# Side-chain requirements for a nanobody against PilZ

The target is the bacterial pilus assembly protein PilZ, or possibly one domain of it, and the binder is a 115-residue nanobody.

Target sequence: MAEKRNINRYRKRLQLRFGENGPAHMAFTEDISESGLFIRTSRVYPPNTNLEIELLSIEDDELVNMKGVVMWAKAVPSALLRTAKKSGMGVKITNITSGEECYNKLLD

Starting nanobody: QVQLQESGGGLVQAGGSLRLSCAASGSIGIIQLTTWYRQAPGKQREWVATMTPKGRKNYASSVEGRFTLSRDNAKNTVYLQMNSLKPEDTAVYYCNLVAEEKEYWGQGTQVTVSS

Co-folded model of the target and the binder:
Amino acid sequence: MAEKRNINRYRKRLQLRFGENGPAHMAFTEDISESGLFIRTSRVYPPNTNLEIELLSIEDDELVNMKGVVMWAKAVPSALLRTAKKSGMGVKITNITSGEECYNKLLD
Amino acid sequence: QVQLQESGGGLVQAGGSLRLSCAASGSIGIIQLTTWYRQAPGKQREWVATMTPKGRKNYASSVEGRFTLSRDNAKNTVYLQMNSLKPEDTAVYYCNLVAEEKEYWGQGTQVTVSS
């Protein structure tokens, strides 16, 4: 039986761009971890979509480039937009192509 | 009220150059990102280049080495120098600024590269 692993999640609102064919769409994170991001956006992709992501670290003035895969997507219907619920995606990081040290500093 | 104004687009022969400008009409606070996008007919909007507050730059692979971002803080203007233009660079180019977590868009400027 595989053991469940706890992953520390850090509530951070970080500006990013994401997309299937380059980081075209602006959004913000809800939280980040060693292995993933919660991207708060009304522009959601279905699970198993591969994404390119460009994350801004304002403190380090650096762009973190990464690839990920959508693990879950939640689209809030327009009738519910006045509630506290938010659309978004859980994205698993598959590769950090540049800025890995910068990303690791954000995990605090 | 802040408005973004793009300029510098037009018709150019392949191999030519254009310099796009994007000017903000007033104070928008601390700029977090300066970004150019483009959209060709029938295609989704494509990221072109991003510049950080202190001037670190990142480019799409399709334009790296040919396009250069710059900024003139005294004029509150950002530029995209486009060299060695190809017909596939034909698109409407949009300037985007994010300042204090607010997103501002220009109206777009047409770039047409003839073969």

Numbering runs sequentially along each chain and follows no antibody scheme. The site on PilZ lies mostly on strands. One side carries R13, Q15, R17, A24, M26 and F28, together with P23 in a loop. The other is acidic, with E54, D61 and E62 set among L56, L63 and N65, next to the helical residues I58, E59 and D60.

All structures and outcomes here are in silico predictions from a model of the interface, not measurements. Each design makes one swap in the incumbent, the best design so far, and is compared with it.

## CDR3 and CDR2 on the target's strands

Swapping V to F at position 98, in CDR3, makes a far poorer predicted binder. The valine only grazes the target's Q15 and R17, and with phenylalanine the model finds no reliable binding pose. A lightly touching residue need not have spare room around it, and the ring is probably too large for this spot. The starting design remains the incumbent.

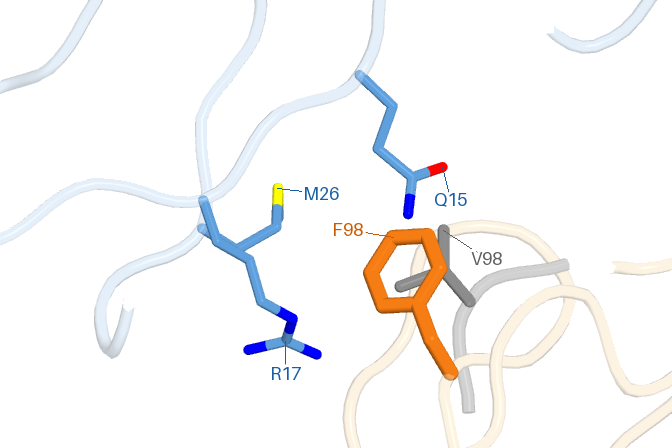
V to F at position 98 near the target's Q15, R17 and M26, with the old side chain in gray, the new one in orange and target residues in blue. Dashes in these pictures mark polar contacts in a single prediction; some don't hold up in repeat predictions, and the text doesn't count them.

With T to I at position 52, in CDR2, predicted affinity falls. The threonine hydrogen-bonds to the target's D61 and rests against L63, while the isoleucine design cannot be placed with confidence. Isoleucine keeps the branched shape but is larger and has no hydroxyl, so it would leave the carboxylate without this partner. The swap is dropped.

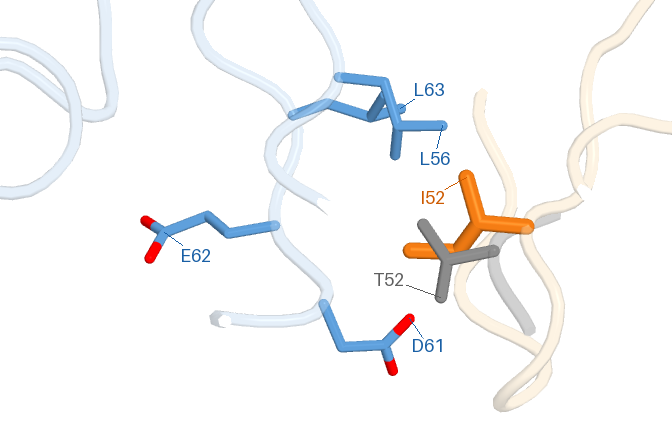
T to I at position 52, with the target's L56, D61, E62 and L63.

For T to R at position 52, predicted binding is greatly reduced. Arginine could in principle pair with the target's D61, yet no dependable pose emerges. Its long side chain presumably cannot fit where threonine reaches both D61 and L63, however suitable its charge. T52 stays.

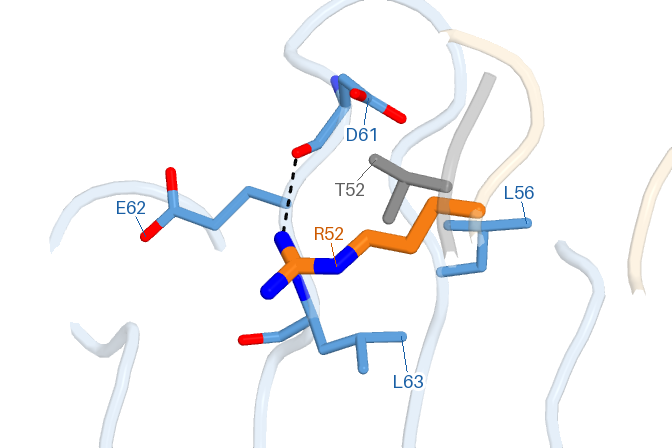
T to R at position 52, shown beside L56, D61, E62 and L63 of the target.

## CDR1 and CDR2 around the acidic patch

The swap of Q to D at position 32, in CDR1, leaves predicted binding essentially unchanged. Glutamine brushes the target's Q15 and L56, and the shorter aspartate brushes only Q15. Exchanging one polar group for another appears to matter little at this edge of the interface, and the incumbent is retained.

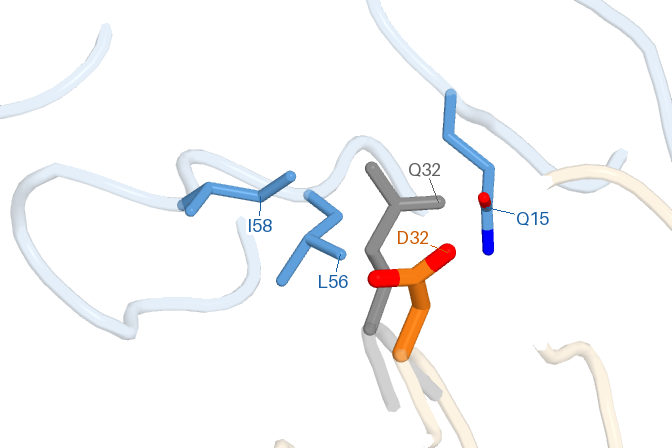
Q to D at position 32, with the target's Q15, L56 and I58.

The modelled interaction gets weaker with R to G at position 56, in CDR2. The arginine hydrogen-bonds to the backbone of the target's D61 and lies against E62, whereas the glycine design has no well-defined pose. Removing the side chain takes away that contact surface and may also loosen the loop. R56 is kept.

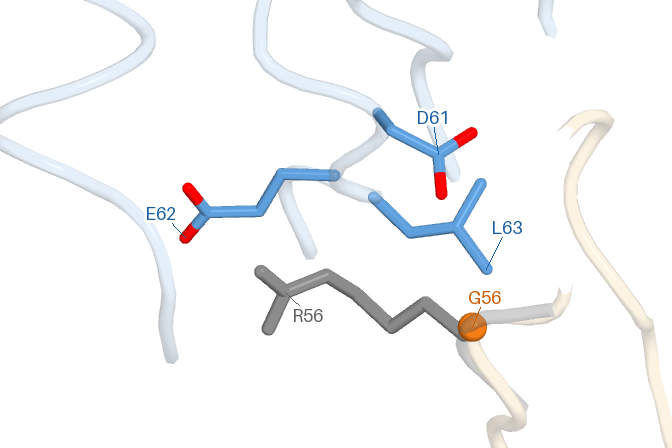
R to G at position 56, near the target's D61, E62 and L63.

Changing T to Y at position 35, in CDR1, gives a better predicted binder. Threonine hardly reaches the target's R17, but tyrosine packs against both R17 and E54 and hydrogen-bonds to E54. The ring seems to fill a gap while bringing a hydroxyl to the carboxylate. This design becomes the incumbent.

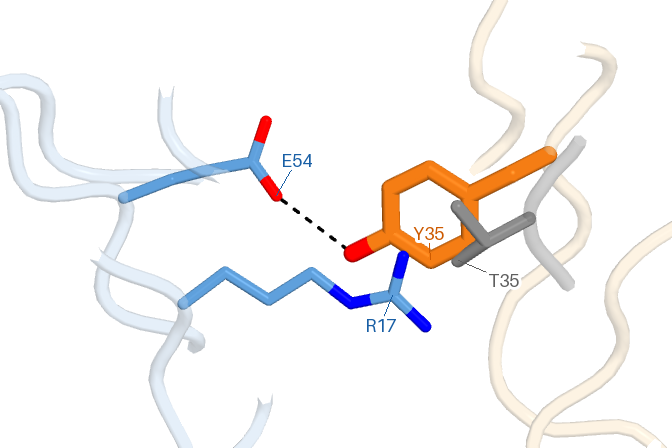
T to Y at position 35, with the target's R17 and E54.

Predicted affinity falls steeply for R to W at position 56. In the incumbent, arginine hydrogen-bonds to the backbone of the target's D61, and with tryptophan no convincing pose is found. Since glycine also fares badly, the position may need a side chain that is long but slender and flexible. The swap is discarded.

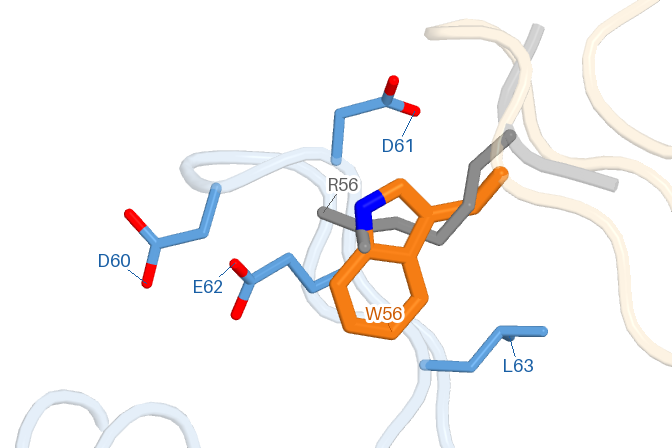
R to W at position 56, beside the target's D60, D61, E62 and L63.

With K to R at position 54, in CDR2, predicted binding is improved. Like lysine, arginine packs against the target's D61 and bonds to it through the binder's main chain. It also adds hydrogen bonds to the backbone of the target's I58 and E59. The charge is the same, so the gain plausibly comes from the guanidinium group, which can donate to several acceptors at once. R54 joins Y35 in the incumbent.

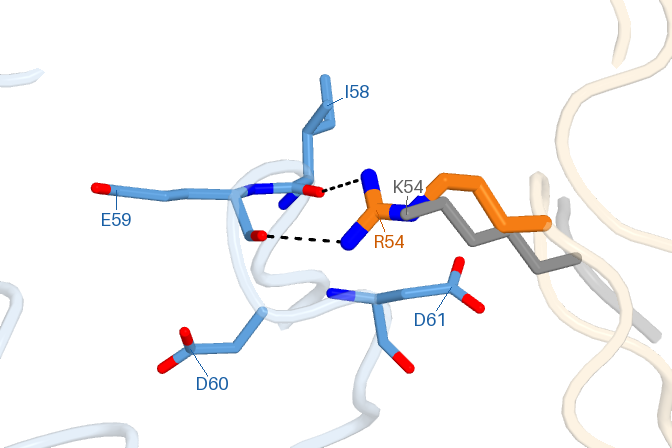
K to R at position 54, with I58, E59, D60 and D61 of the target.

The design with Y to W at position 35 is a much poorer predicted binder. Tyrosine lies against the target's R17 and E54 and hydrogen-bonds to the latter, while tryptophan leaves the pose uncertain. Being aromatic is evidently not enough: the double ring is wider and lacks the terminal hydroxyl, and either difference could be responsible. Y35 stays.

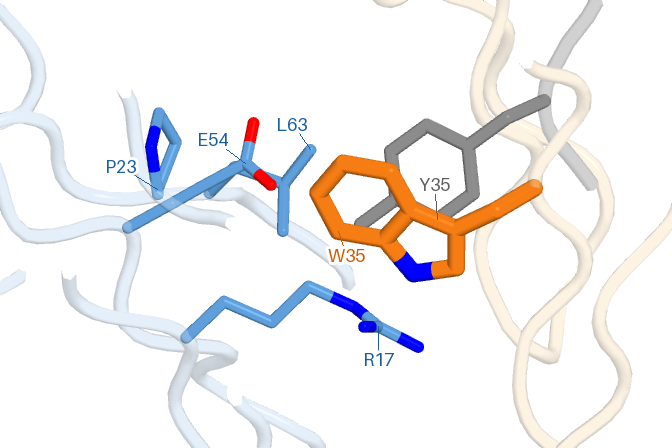
Y to W at position 35, among the target's R17, P23, E54 and L63.

Predicted affinity rises with P to A at position 53, in CDR2. Proline packs against the target's L56, whereas alanine makes a main-chain hydrogen bond to D61. Proline has no amide hydrogen to donate, so freeing that group is a likely source of the gain.

Other contacts move too. The binder's Y37 gains a hydrogen bond to the backbone of the target's P23, W47 settles against P23, and T50 bonds to the target's E54. Packing is lost between the binder's L33, Y35 and T52 and the target's L63, E54 and D61, respectively. A53 is carried forward with Y35 and R54.

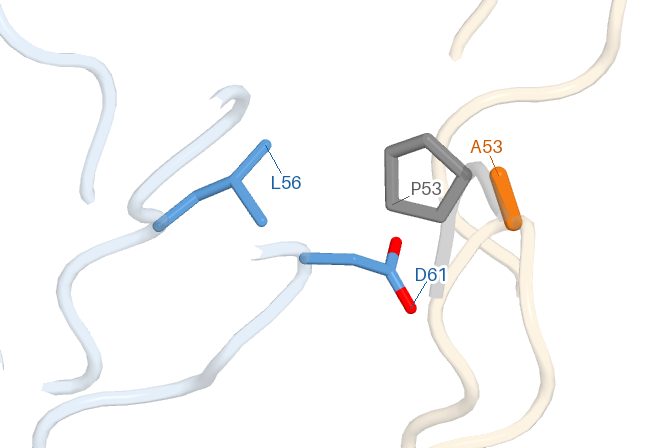
P to A at position 53, with the target's L56 and D61.

## CDR1 beside L56 and I58 of the target

In this new background, Q to D at position 32 again leaves predicted affinity about level. Glutamine now just grazes the target's I58, and aspartate makes no lasting contact at all. So faint a contact appears dispensable, and the incumbent stands.

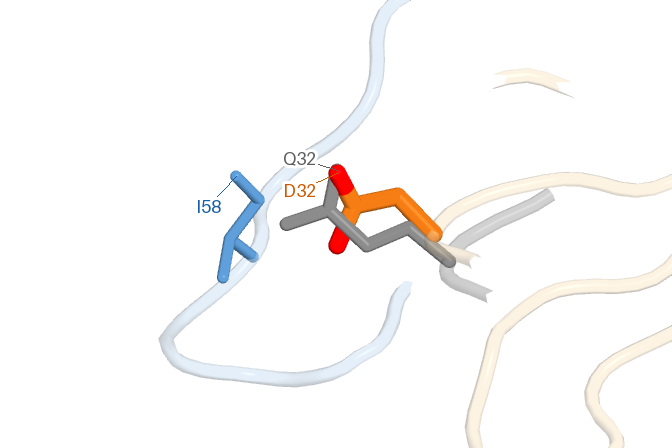
Q to D at position 32, near the target's I58.

The modelled interaction gets much weaker with Q to L at position 32. Leucine touches the target's I58 as lightly as glutamine does, so the local contacts do not explain the result. Farther away, the binder's Y37 loses its hydrogen bond to the backbone of the target's P23, and N58 loses its bonds to the target's E54 and N65. The effect may be indirect, perhaps through the shape of CDR1. Q32 is kept.

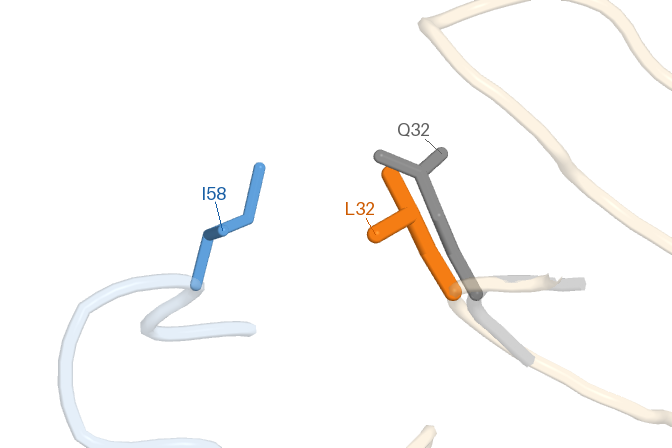
Q to L at position 32, shown with I58 of the target.

For L to F at position 33, also in CDR1, predicted binding is sharply reduced. Leucine packs against the target's L56, while phenylalanine also reaches I58, E62 and L63, and the pose shifts. The binder's R54 gains a salt bridge to the target's E62, and E101 meets the target's I58, but T52, A53 and R54 all lose their hydrogen bonds to D61. The larger ring seems to gain its packing by displacing CDR2 from a more valuable position. The swap is not adopted.

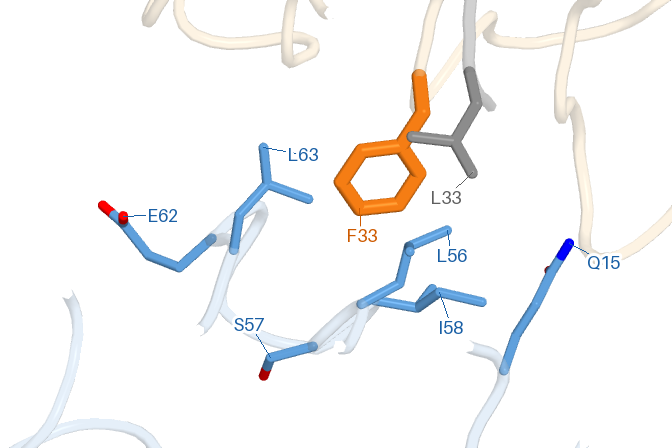
L to F at position 33, with the target's Q15, L56, S57, I58, E62 and L63.

## CDR3 at M26 and CDR2 at D61 of the target

Predicted binding is effectively unchanged by V to T at position 98. Valine in the incumbent packs against the target's M26. Threonine, of nearly the same shape, keeps that contact and adds a hydrogen bond to R17, while the binder's Y35 comes to rest on the target's P23. The extra bond may only repay the cost of taking a hydroxyl out of water. Taken with the phenylalanine result, this suggests that size matters more than polarity here. V98 remains.

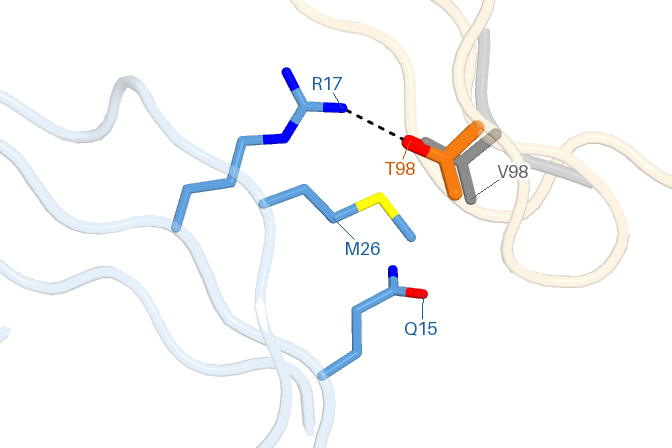
V to T at position 98, with the target's Q15, R17 and M26.

The swap of R to M at position 56 yields a comparable predicted binder. Arginine at this stage packs against the target's E62 and forms a salt bridge with it. Methionine gives up the salt bridge but packs against both E62 and L63. A long, flexible chain therefore seems to suffice without a charge, which fits the losses with glycine and tryptophan. The incumbent keeps R56.

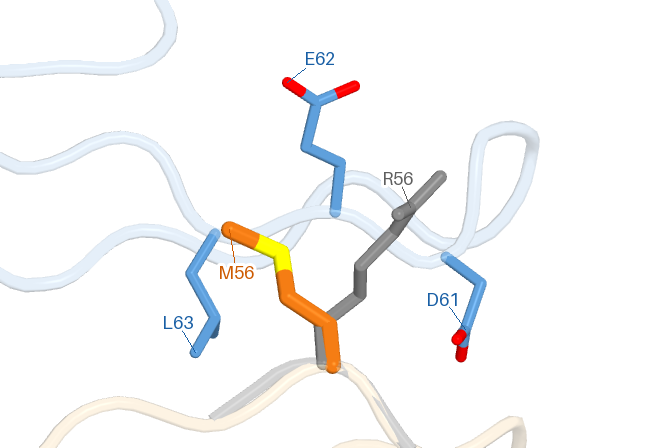
R to M at position 56, beside the target's D61, E62 and L63.

With T to L at position 52, the modelled interaction weakens. Leucine packs against the target's D61, E62 and L63 but cannot make threonine's hydrogen bond to D61. The binder's L33 and Y35 regain packing on the target's L63 and E54, while Y37 and W47 lose their contacts with P23 and T50 loses its bond to E54. As with isoleucine, more nonpolar surface apparently fails to make up for the hydroxyl. The swap is dropped.

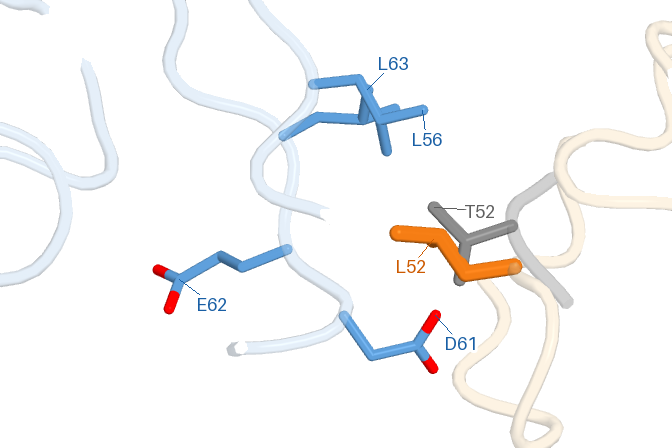
T to L at position 52, with the target's L56, D61, E62 and L63.

The design with T to Y at position 52 is a far poorer predicted binder. No trustworthy pose is found to replace threonine's contacts with the target's D61 and L63. Tyrosine does have a hydroxyl, but carries it at the far end of a ring, probably well beyond where it is needed. T52 stays.

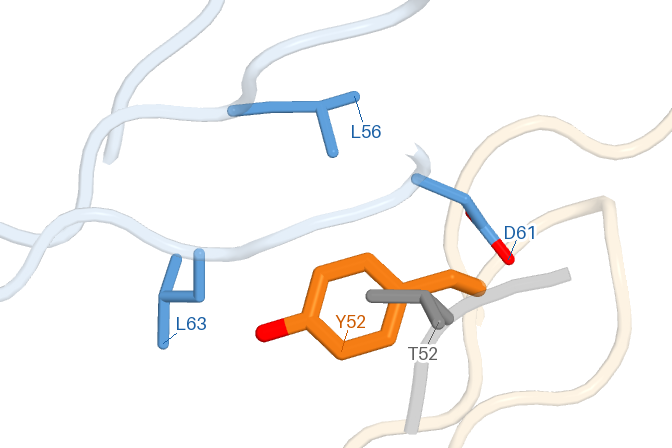
T to Y at position 52, near the target's L56, D61 and L63.

Predicted affinity falls a long way with A to T at position 53. Threonine keeps alanine's main-chain hydrogen bond to the target's D61, so the contacts offer no explanation. A branched side chain may crowd or strain the turn, though this is conjecture. A53 is retained.

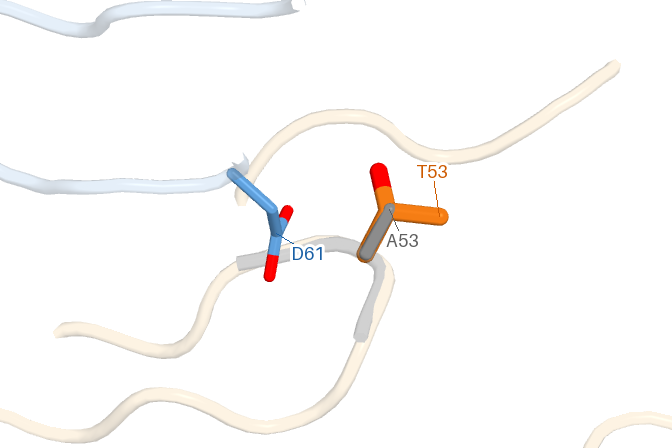
A to T at position 53, with the target's D61.

## The interface as a whole

The best design carries three swaps: T to Y at position 35, P to A at position 53 and K to R at position 54. It is a far better predicted binder than the starting nanobody, and its interface is modelled with confidence. In this model, R54 forms a salt bridge with the target's D61, and its earlier bonds to the backbone of I58 and E59 no longer appear.

Final nanobody: QVQLQESGGGLVQAGGSLRLSCAASGSIGIIQLTYWYRQAPGKQREWVATMTARGRKNYASSVEGRFTLSRDNAKNTVYLQMNSLKPEDTAVYYCNLVAEEKEYWGQGTQVTVSS

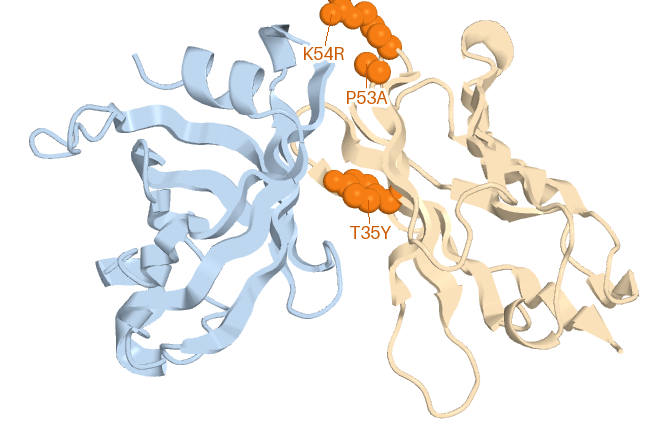
The whole final complex, with the target in pale blue, the binder in pale orange and the side chains that differ from the start as orange spheres.

The predictions favor a binder that surrounds the target's D61 with hydrogen-bonding groups from CDR2. These are a small hydroxyl side chain at position 52, the main chain of a compact alanine at 53, and arginine at 54. Beside them, position 56 does best with a long, flexible side chain against the target's E62, whether arginine or methionine.

At position 35 the predictions favor tyrosine, which lies against the target's R17 and bonds to E54. They prefer leucine at 33 against the target's L56, a small branched residue at 98 against M26, and a polar residue at 32. The binder's Y37, W47, T50, N58, N96, E101 and E103 supply further contacts, including salt bridges from the two glutamates to the target's R13 and R17. These positions are never varied, so their importance is untested.

The main thing to avoid, according to the predictions, is excess bulk: phenylalanine at 33 or 98, tryptophan at 35 or 56, threonine at 53, and the larger residues tried at 52. Glycine at 56 and leucine at 32 are also disfavored. Added contacts do not by themselves raise predicted affinity, least of all when they come at the expense of the hydrogen bonds to the target's D61.